Editing a nanobody against a putative pre-16S rRNA nuclease

The target, a putative pre-16S rRNA nuclease from Chloroflexota: MKLLGLDVGDRRIGVAVSDATGLIATPLEIVHRTSRVQDFRRIASLLREQQAGGLVVGHPLNDDGSASAQAQRIERYVATLAEALRAEGLDVPIIFWDERFSTQRAEEAVALSGRRSRQRRGHIDAVAAAVILQDYLDEQRPPAAPPEEDIS

The starting nanobody: QVQLVESGGGLVQPGGSLRLSCAASGFTLPPFQMAWFRQAPGKEREGVSWLISSSGVTTYVDSVKDRFTISRHNANNTVYLQMNMLKPEDTAIYYCAATTGRPYTRSAQFIPYWGQGTQVTVSS

This is the structural model for those sequences.
């Protein structure tokens, strides 16, 4: 089942998508926030186009693990998003996932790619969404089994 | 042991009011989301109301908007459902539900913790 990852910022929403097996997350798109109605409509279209069965949303915690003011704003945003998605027939689960270090890891990944600074900024939000989604996918998998060779 | 315990159900006439309570215990961390669901005879369990503990955000199914209010008591992990202007179609078993960690879902199939339910009967 495919999932979308969201990195909800004040001006932009980074979007990532998983493969159908839920193994690999990749950057997909940047949604430039204009209005709640248009933002939610674009997210709904992406869920349909990708046939995704859920959302994984970055949840910025304070260093002590408590919900930041930004995290609480994202919670309010997601609750209204969930109502809008249900009104469009998209009743999918939404998972808040710890993103305390996802932006730094996205910046490191983009720097290694060699992209220019301006292109790097725009690409970083989608990469941050992919980092968040990938961390979630990795945590849902069982630990790798030992090789199937003759240890038992 | 995680437990959700509902109380406050009963028989009431149309137009009446009830207040349901759900006491949550045994959680290592406070529940992230608490919710009320209901199941009428012969029907699937449906969501009624949802609350996110940290922000206090509440939402409702359309059929109960402006009649039902979900709330919580800060000190004891108790969530309430105030039900006003009750109708015969509100007759159901009402369940308290909770998630831990950070999942938010409106769908029963993704909720791990449930109470035993309390019967609400609205008799005309």
């Amino acid at each position: 089942m495919k999932l979308l990852g969201l990195d909800v910022g004040d001006r932009r929403i980074g979007v990532a998508v998983s493969d159908a097996t839920g193994l690999i997350a990749t950057p997909l798109e940047i949604v430039h926030r204009t209005s709640r109605v248009q933002d939610f409509r674009r997210i709904a279209s992406l869920l349909r186009e990708q046939q995704a069965g859920g959302l994984v949303v970055g949840h910025p915690l304070n260093d002590d693990g408590s919900a930041s003011a930004q995290a609480q704003r994202i919670e309010r945003y997601v609750a209204t998003l969930a109502e809008a998605l249900r009104a469009e027939g998209l009743d999918v689960p939404i998972i808040f996932w710890d993103e305390r270090f996802s932006t730094q890891r996205a910046e490191e990944a983009v720097a290694l790619s060699g992209r220019r600074s301006r292109q790097r900024r725009g690409h970083i939000d989608a990469v941050a969404a992919a980092v968040i989604l990938q961390d979630y996918l990795d945590e849902q998998r069982p630990p790798a089994a030992p090789p199937e060779e003759d240890i038992s | 042991q995680v437990q959700l315990v509902e109380s406050g159900g009963g028989l009431v006439q149309p137009g009446g009011s009830l207040r349901l309570s759900c006491a949550a215990s045994g959680f290592t961390l406070p529940p992230f989301q608490m919710a009320w669901f209901r199941q009428a005879p012969g029907k699937e369990r449906e969501g009624v109301s949802w609350l996110i503990s940290s922000s206090g955000v509440t939402t409702y199914v359309d059929s109960v908007k402006d009649r039902f209010t979900i709330s919580r008591h800060n000190a004891n992990n108790t969530v309430y459902l105030q039900m006003n202007m009750l109708k015969p179609e509100d007759t159901a078993i009402y369940y308290c539900a909770a998630t831990t960690g950070r999942p938010y879902t409106r769908s029963a199939q993704f909720i791990p913790y449930w109470g035993q339910g309390t019967q609400v009967t609205v008799s005309s």

The site on the target combines a helix, spanning Gln72 to Arg86, with a loop, Asp91 to Pro93, leading into a strand, Ile94 to Trp97. The binder's CDR2 lies against the helix, while CDR3 follows the loop and strand. Numbering is sequential along each chain, with no antibody scheme. Every structure and outcome here is computed, and none is confirmed by experiment. Each mutant edits the running best, initially the starting nanobody.

1. Problem: What's the likely effect of serine 54 to valine, valine 57 to glycine, arginine 102 to alanine and serine 107 to alanine? The originals contact target Glu75, Arg76, Phe96 and Asp91, respectively. Solution: Likely a large loss in binding, with no reliable pose. Removing both serines' hydrogen bonds may contribute, but no edit is isolated.

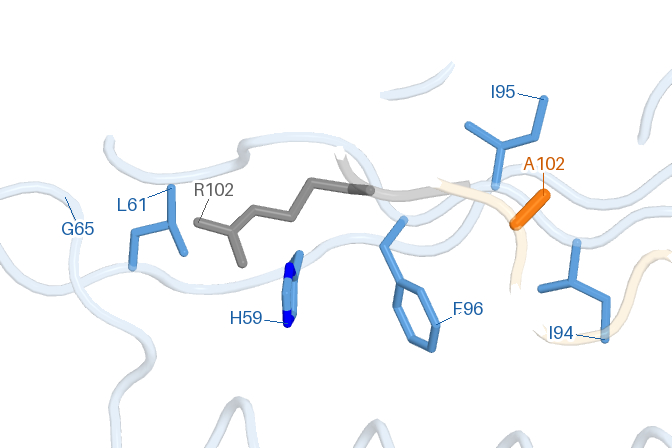
Arginine 102 (gray) to alanine (orange), overlaid on the starting pose near target Ile95 and Phe96 (blue). Only one of the repeated predictions is pictured each time, with dashes for its possible hydrogen bonds; a bond that most other predictions lack is treated as absent in the text.

2. Problem: Binder Thr59 rests against target Glu83. Is threonine 59 to lysine favourable or unfavourable? Solution: Predicted to be strongly unfavourable. The mutant cannot be placed confidently, and the contacts don't explain why, since lysine might have paired with glutamate.

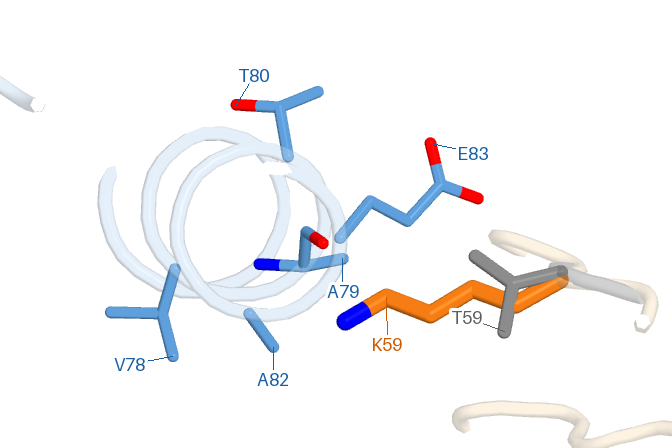
Threonine 59 to lysine, overlaid on the starting pose near target Ala79 and Glu83.

3. Problem: Gain, loss or no change from proline 103 to isoleucine, where CDR3 grazes target Ile94 and Ile95? Solution: A large predicted gain, making this the running best. Ile103 still only grazes them, but binder Tyr104 now reaches target Ala79 and Ala82, and binder Ser55 reaches target Gln72. Releasing proline's backbone constraint may let the loop settle better.

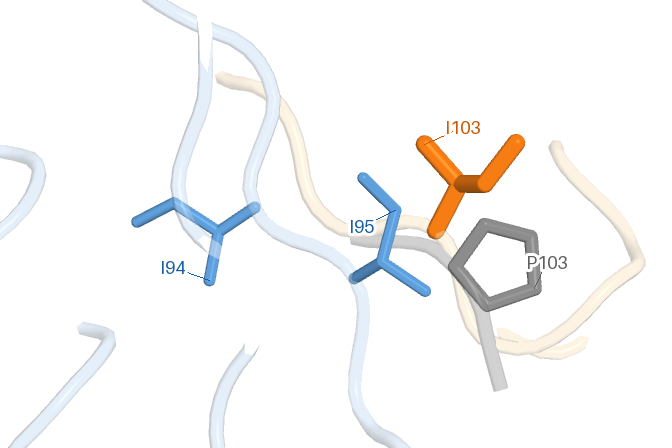
Proline 103 to isoleucine, beside target Ile94 and Ile95.

4. Problem: Binder Ser107 now brushes target Arg86 and Asp91. What's the likely effect of serine 107 to isoleucine? Solution: Likely a large loss, without a dependable pose. A bulky hydrophobic group probably fits poorly beside these charges.

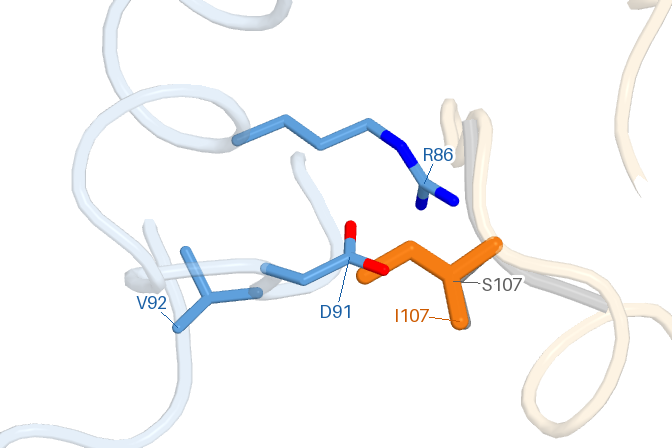
Serine 107 to isoleucine, overlaid on the earlier pose near target Arg86 and Asp91.

5. Problem: Is combining isoleucine 52 to glutamate, glycine 101 to threonine, tyrosine 104 to asparagine and serine 107 to threonine favourable or unfavourable? Ile52 meets target Glu75, Tyr104 spans target Ala79, Ala82 and Phe96, and the others touch lightly. Solution: Predicted to be very unfavourable, with placement uncertain. Repulsion from Glu75 and loss of the bridging ring are both plausible causes.

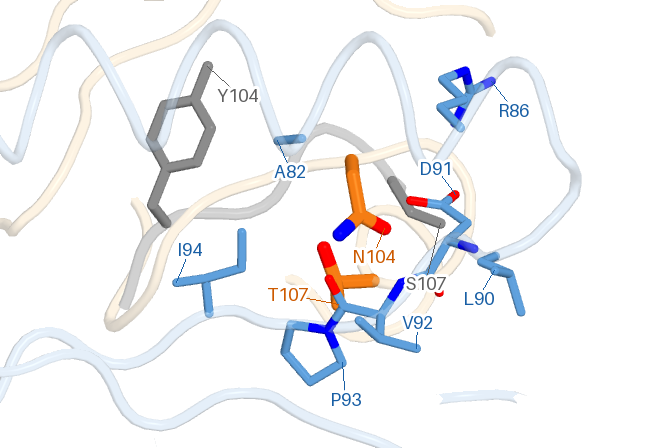
Tyrosine 104 to asparagine and serine 107 to threonine, overlaid on the earlier pose near target Ala82, Asp91 and Ile94.

6. Problem: Gain, loss or no change from threonine 59 to glycine, arginine 102 to isoleucine, isoleucine 103 to aspartate and phenylalanine 110 to isoleucine? Arg102 contacts target His59, Leu61 and Phe96, Phe110 covers target Val92 and Pro93, and the others make glancing contact. Solution: A large predicted loss, and no trustworthy pose. Aspartate may suit the hydrophobic strand poorly, though any edit could contribute.

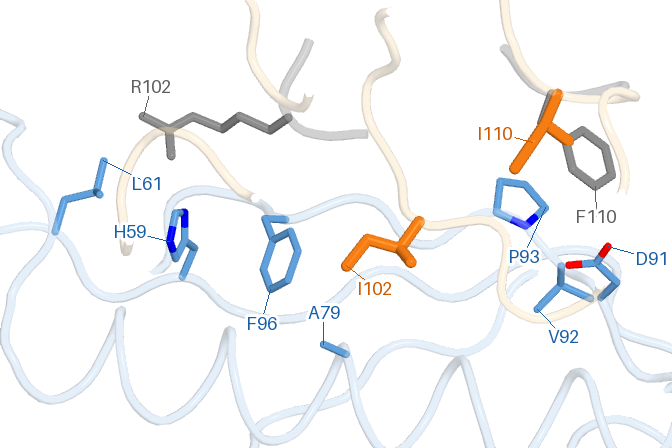
Arginine 102 and phenylalanine 110 each to isoleucine, overlaid on the earlier pose near target Pro93 and Phe96.

7. Problem: What's the likely effect of threonine 59 to histidine, isoleucine 103 to alanine, arginine 106 to phenylalanine and phenylalanine 110 to leucine? Arg106 lies against target Ala82 and Glu83, near Arg86. Solution: Likely a large loss, with a shifted pose. His59 meets target Glu83, Phe106 meets target Ala82 and Arg86, and Leu110 keeps only target Pro93. Trimming positions 103 and 110 may outweigh the new packing.

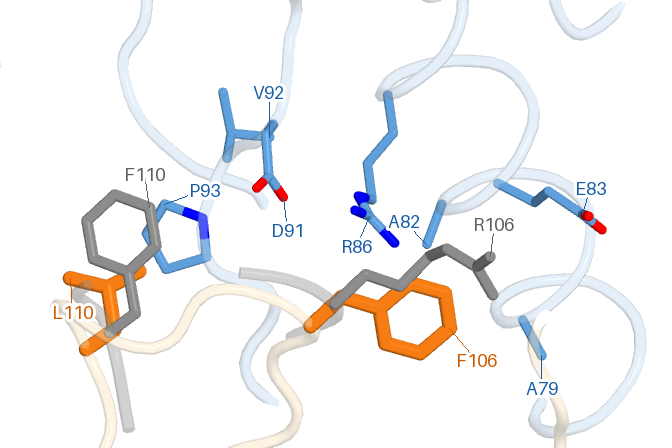
Arginine 106 to phenylalanine and phenylalanine 110 to leucine, with target Ala82, Arg86 and Pro93.

8. Problem: Is serine 107 to lysine, at the fringe of target Arg86 and Asp91, favourable or unfavourable? Solution: Unfavourable, by prediction. Lysine leans on Asp91 and binder Ser55 gains contact with target Glu75, but binder Phe110 loses target Val92. The longer chain may disturb neighbouring packing.

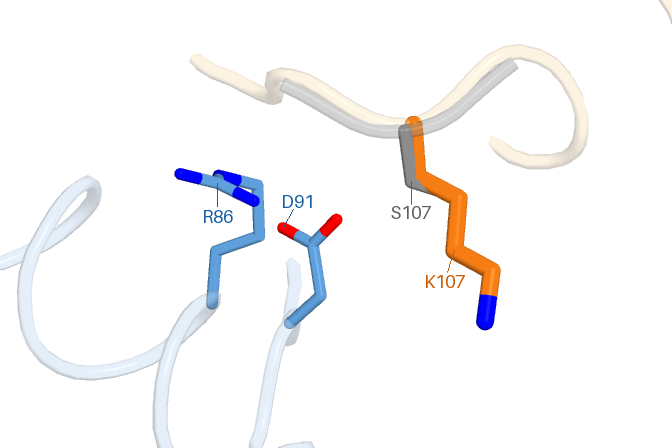
Serine 107 to lysine, with target Arg86 and Asp91.

9. Problem: Gain, loss or no change from arginine 106 to glutamine? The arginine touches target Ala82 and Glu83, close to Arg86. Solution: A predicted gain, carried forward in the running best. Glutamine keeps Ala82 and hydrogen-bonds to the target's Arg86 and Ala79 backbone. A neutral amide probably helps by replacing repulsion between arginines with hydrogen bonding.

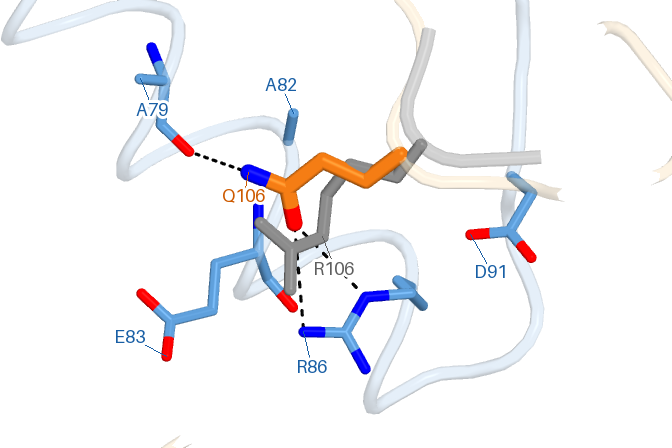
Arginine 106 to glutamine, with target Ala79, Ala82 and Arg86.

10. Problem: Binder Thr105 skims target Val92 and Pro93. What's the likely effect of threonine 105 to glutamate? Solution: Likely a large loss. Glutamate presses on Pro93, the binder shifts, and its Phe110 leaves Val92. This nonpolar patch probably accommodates the charge poorly.

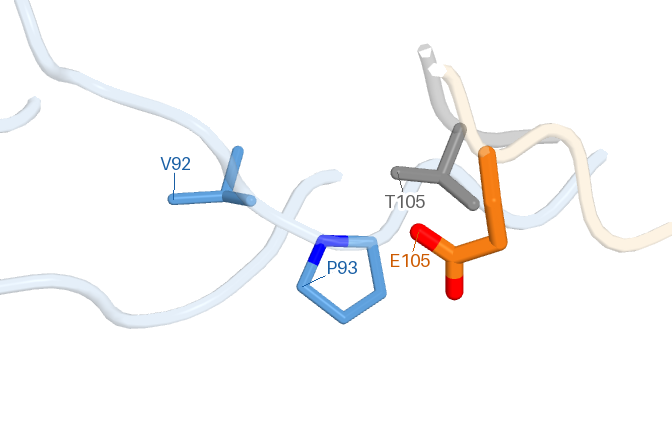
Threonine 105 to glutamate, beside target Val92 and Pro93.

11. Problem: Binder Ser53 has no lasting target contact. Is serine 53 to isoleucine favourable or unfavourable? Solution: Neither; the prediction looks neutral, so serine stays. Isoleucine also finds no partner, which probably explains it.

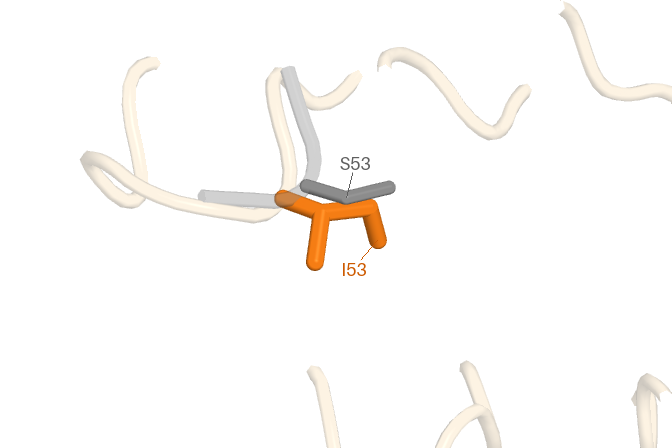
Serine 53 to isoleucine, with no target residue close enough to draw.

12. Problem: Gain, loss or no change from arginine 102 to asparagine? The arginine hydrogen-bonds to target His59 and the Phe96 backbone. Solution: No real change is predicted, and the running best stands. Asparagine loses His59 but rests on Phe96 and keeps the bond between backbones, suggesting that the main chain matters most here.

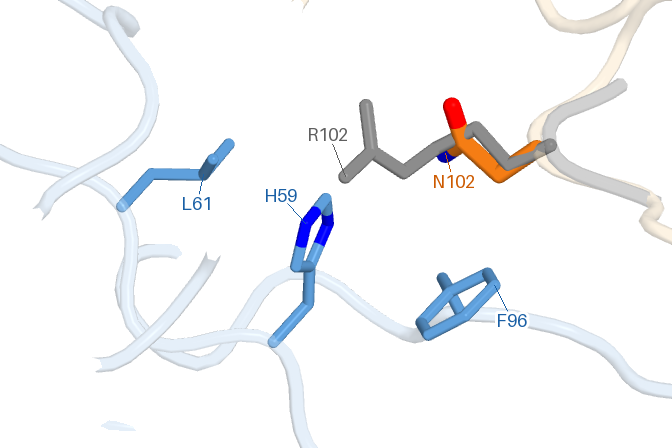
Arginine 102 to asparagine, with target His59, Leu61 and Phe96.

13. Problem: Binder Ile103 lightly touches target Pro93, Ile94 and Ile95. What's the likely effect of isoleucine 103 to lysine? Solution: Likely no real change, so isoleucine stays. Lysine lies against Ile95, where its hydrocarbon stem may substitute adequately.

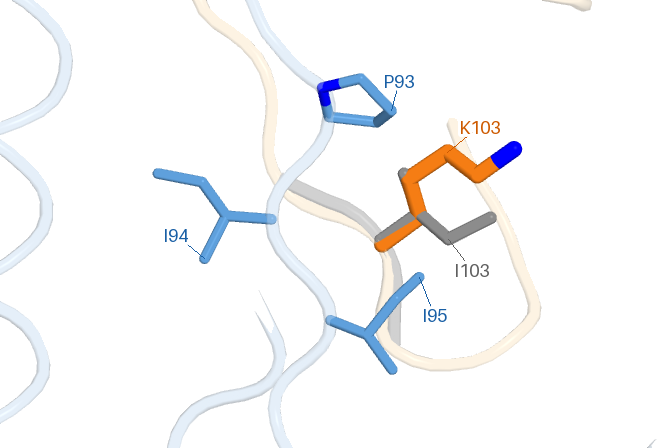
Isoleucine 103 to lysine, along target Pro93 to Ile95.

14. Problem: Binder Phe110 covers target Val92 and Pro93. Is phenylalanine 110 to glycine favourable or unfavourable? Solution: Predicted to be unfavourable. Glycine reaches neither, suggesting that the ring supplies useful hydrophobic burial.

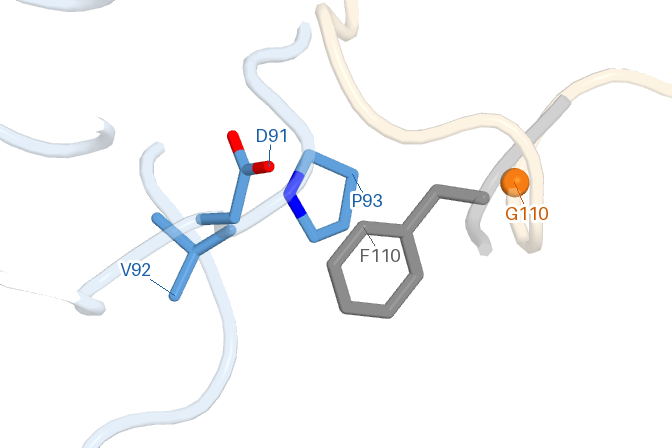
Phenylalanine 110 to glycine, with target Asp91 to Pro93.

15. Problem: Gain, loss or no change from glutamine 33 to leucine, valine 57 to threonine, arginine 102 to asparagine and isoleucine 103 to leucine? Gln33 lacks steady contact, Val57 meets target Glu75 and Arg76, and the others follow the target strand. Solution: A predicted gain, and all four edits enter the running best. Thr57 keeps its packing and hydrogen-bonds to Glu75, while Leu103 settles against target Pro93 and Ile95, although binder Tyr104 loses target Ala82. Both additions may help, but credit cannot be divided.

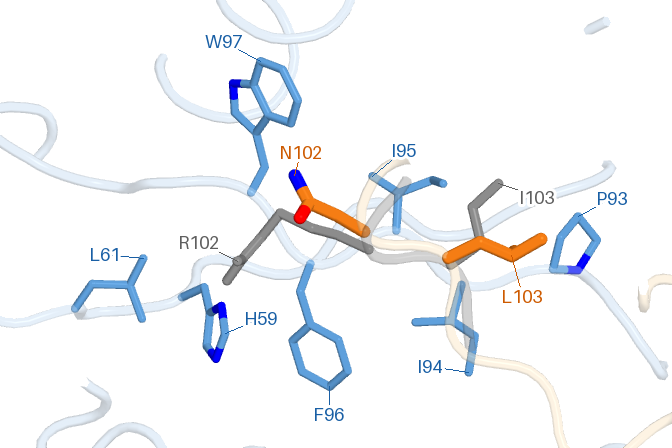
Arginine 102 to asparagine and isoleucine 103 to leucine, with target Pro93, Ile95 and Phe96.

16. Problem: What's the likely effect of leucine 103 to asparagine, where leucine contacts target Pro93 and Ile95? Solution: Likely a loss in binding. Asparagine retains only Ile95, and probably offers too little nonpolar surface.

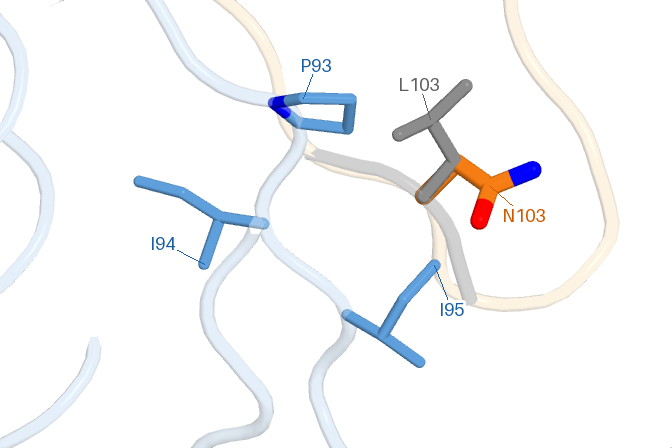
Leucine 103 to asparagine, along target Pro93 to Ile95.

17. Problem: Is combining leucine 33 to glutamate, tyrosine 104 to phenylalanine, glutamine 106 to arginine and glutamine 109 to arginine favourable or unfavourable? Tyr104 meets target Ala79 and Phe96, Gln106 holds target Ala79 and Ala82, and the others touch little or nothing. Solution: Predicted to be strongly unfavourable. Phe104 adds packing with target Val78 and Ile94, but Arg106 trades glutamine's contacts for target Glu83. Reversing mutant 9's edit is a plausible contributor, though not isolated here.

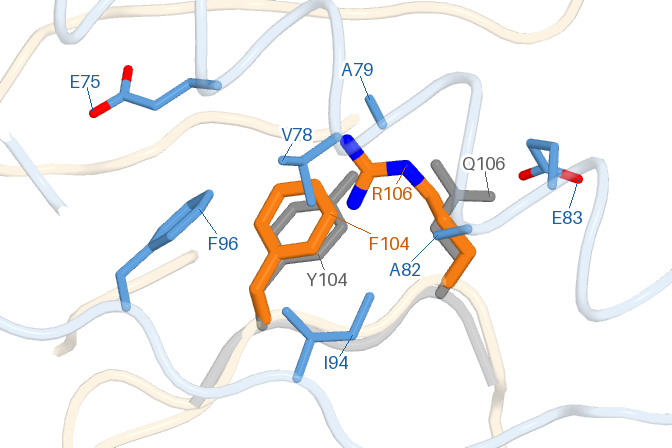
Tyrosine 104 to phenylalanine and glutamine 106 to arginine, with target Ala79, Glu83 and Phe96.

The overall best is mutant 15, which has a confidently modelled interface and is predicted to bind far better than the start. It carries Leu33, Thr57, Asn102, Leu103 and Gln106: QVQLVESGGGLVQPGGSLRLSCAASGFTLPPFLMAWFRQAPGKEREGVSWLISSSGTTTYVDSVKDRFTISRHNANNTVYLQMNMLKPEDTAIYYCAATTGNLYTQSAQFIPYWGQGTQVTVSS

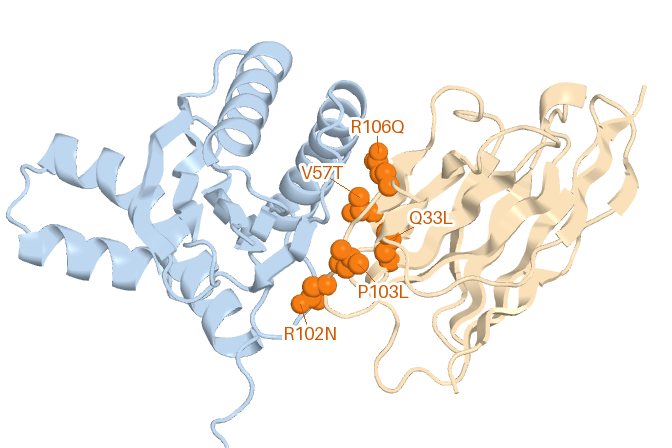
The final complex, with the target pale blue, the binder pale orange and side chains differing from the start as orange spheres.

What does this target want? The predictions favour a CDR3 whose backbone at 102 and 104 pairs with target Phe96 and Ile94, with arginine or asparagine serving at 102. They favour hydrocarbon reach at binder position 103, neutral glutamine at 106 against the helix, small serine at 107 near target Asp91, and phenylalanine at 110 over target Val92 and Pro93. The best design also keeps aromatic Phe32 and Tyr104 on target Phe96, and surrounds target Glu75 with its own Ile52 and the hydroxyls of Ser55 and Thr57.

In the binder, the predictions argue against proline or asparagine at 103, glutamate at 105, arginine at 106, bulk at 107 and lysine at 59. A nearby opposite charge is not enough reason to expect a gain.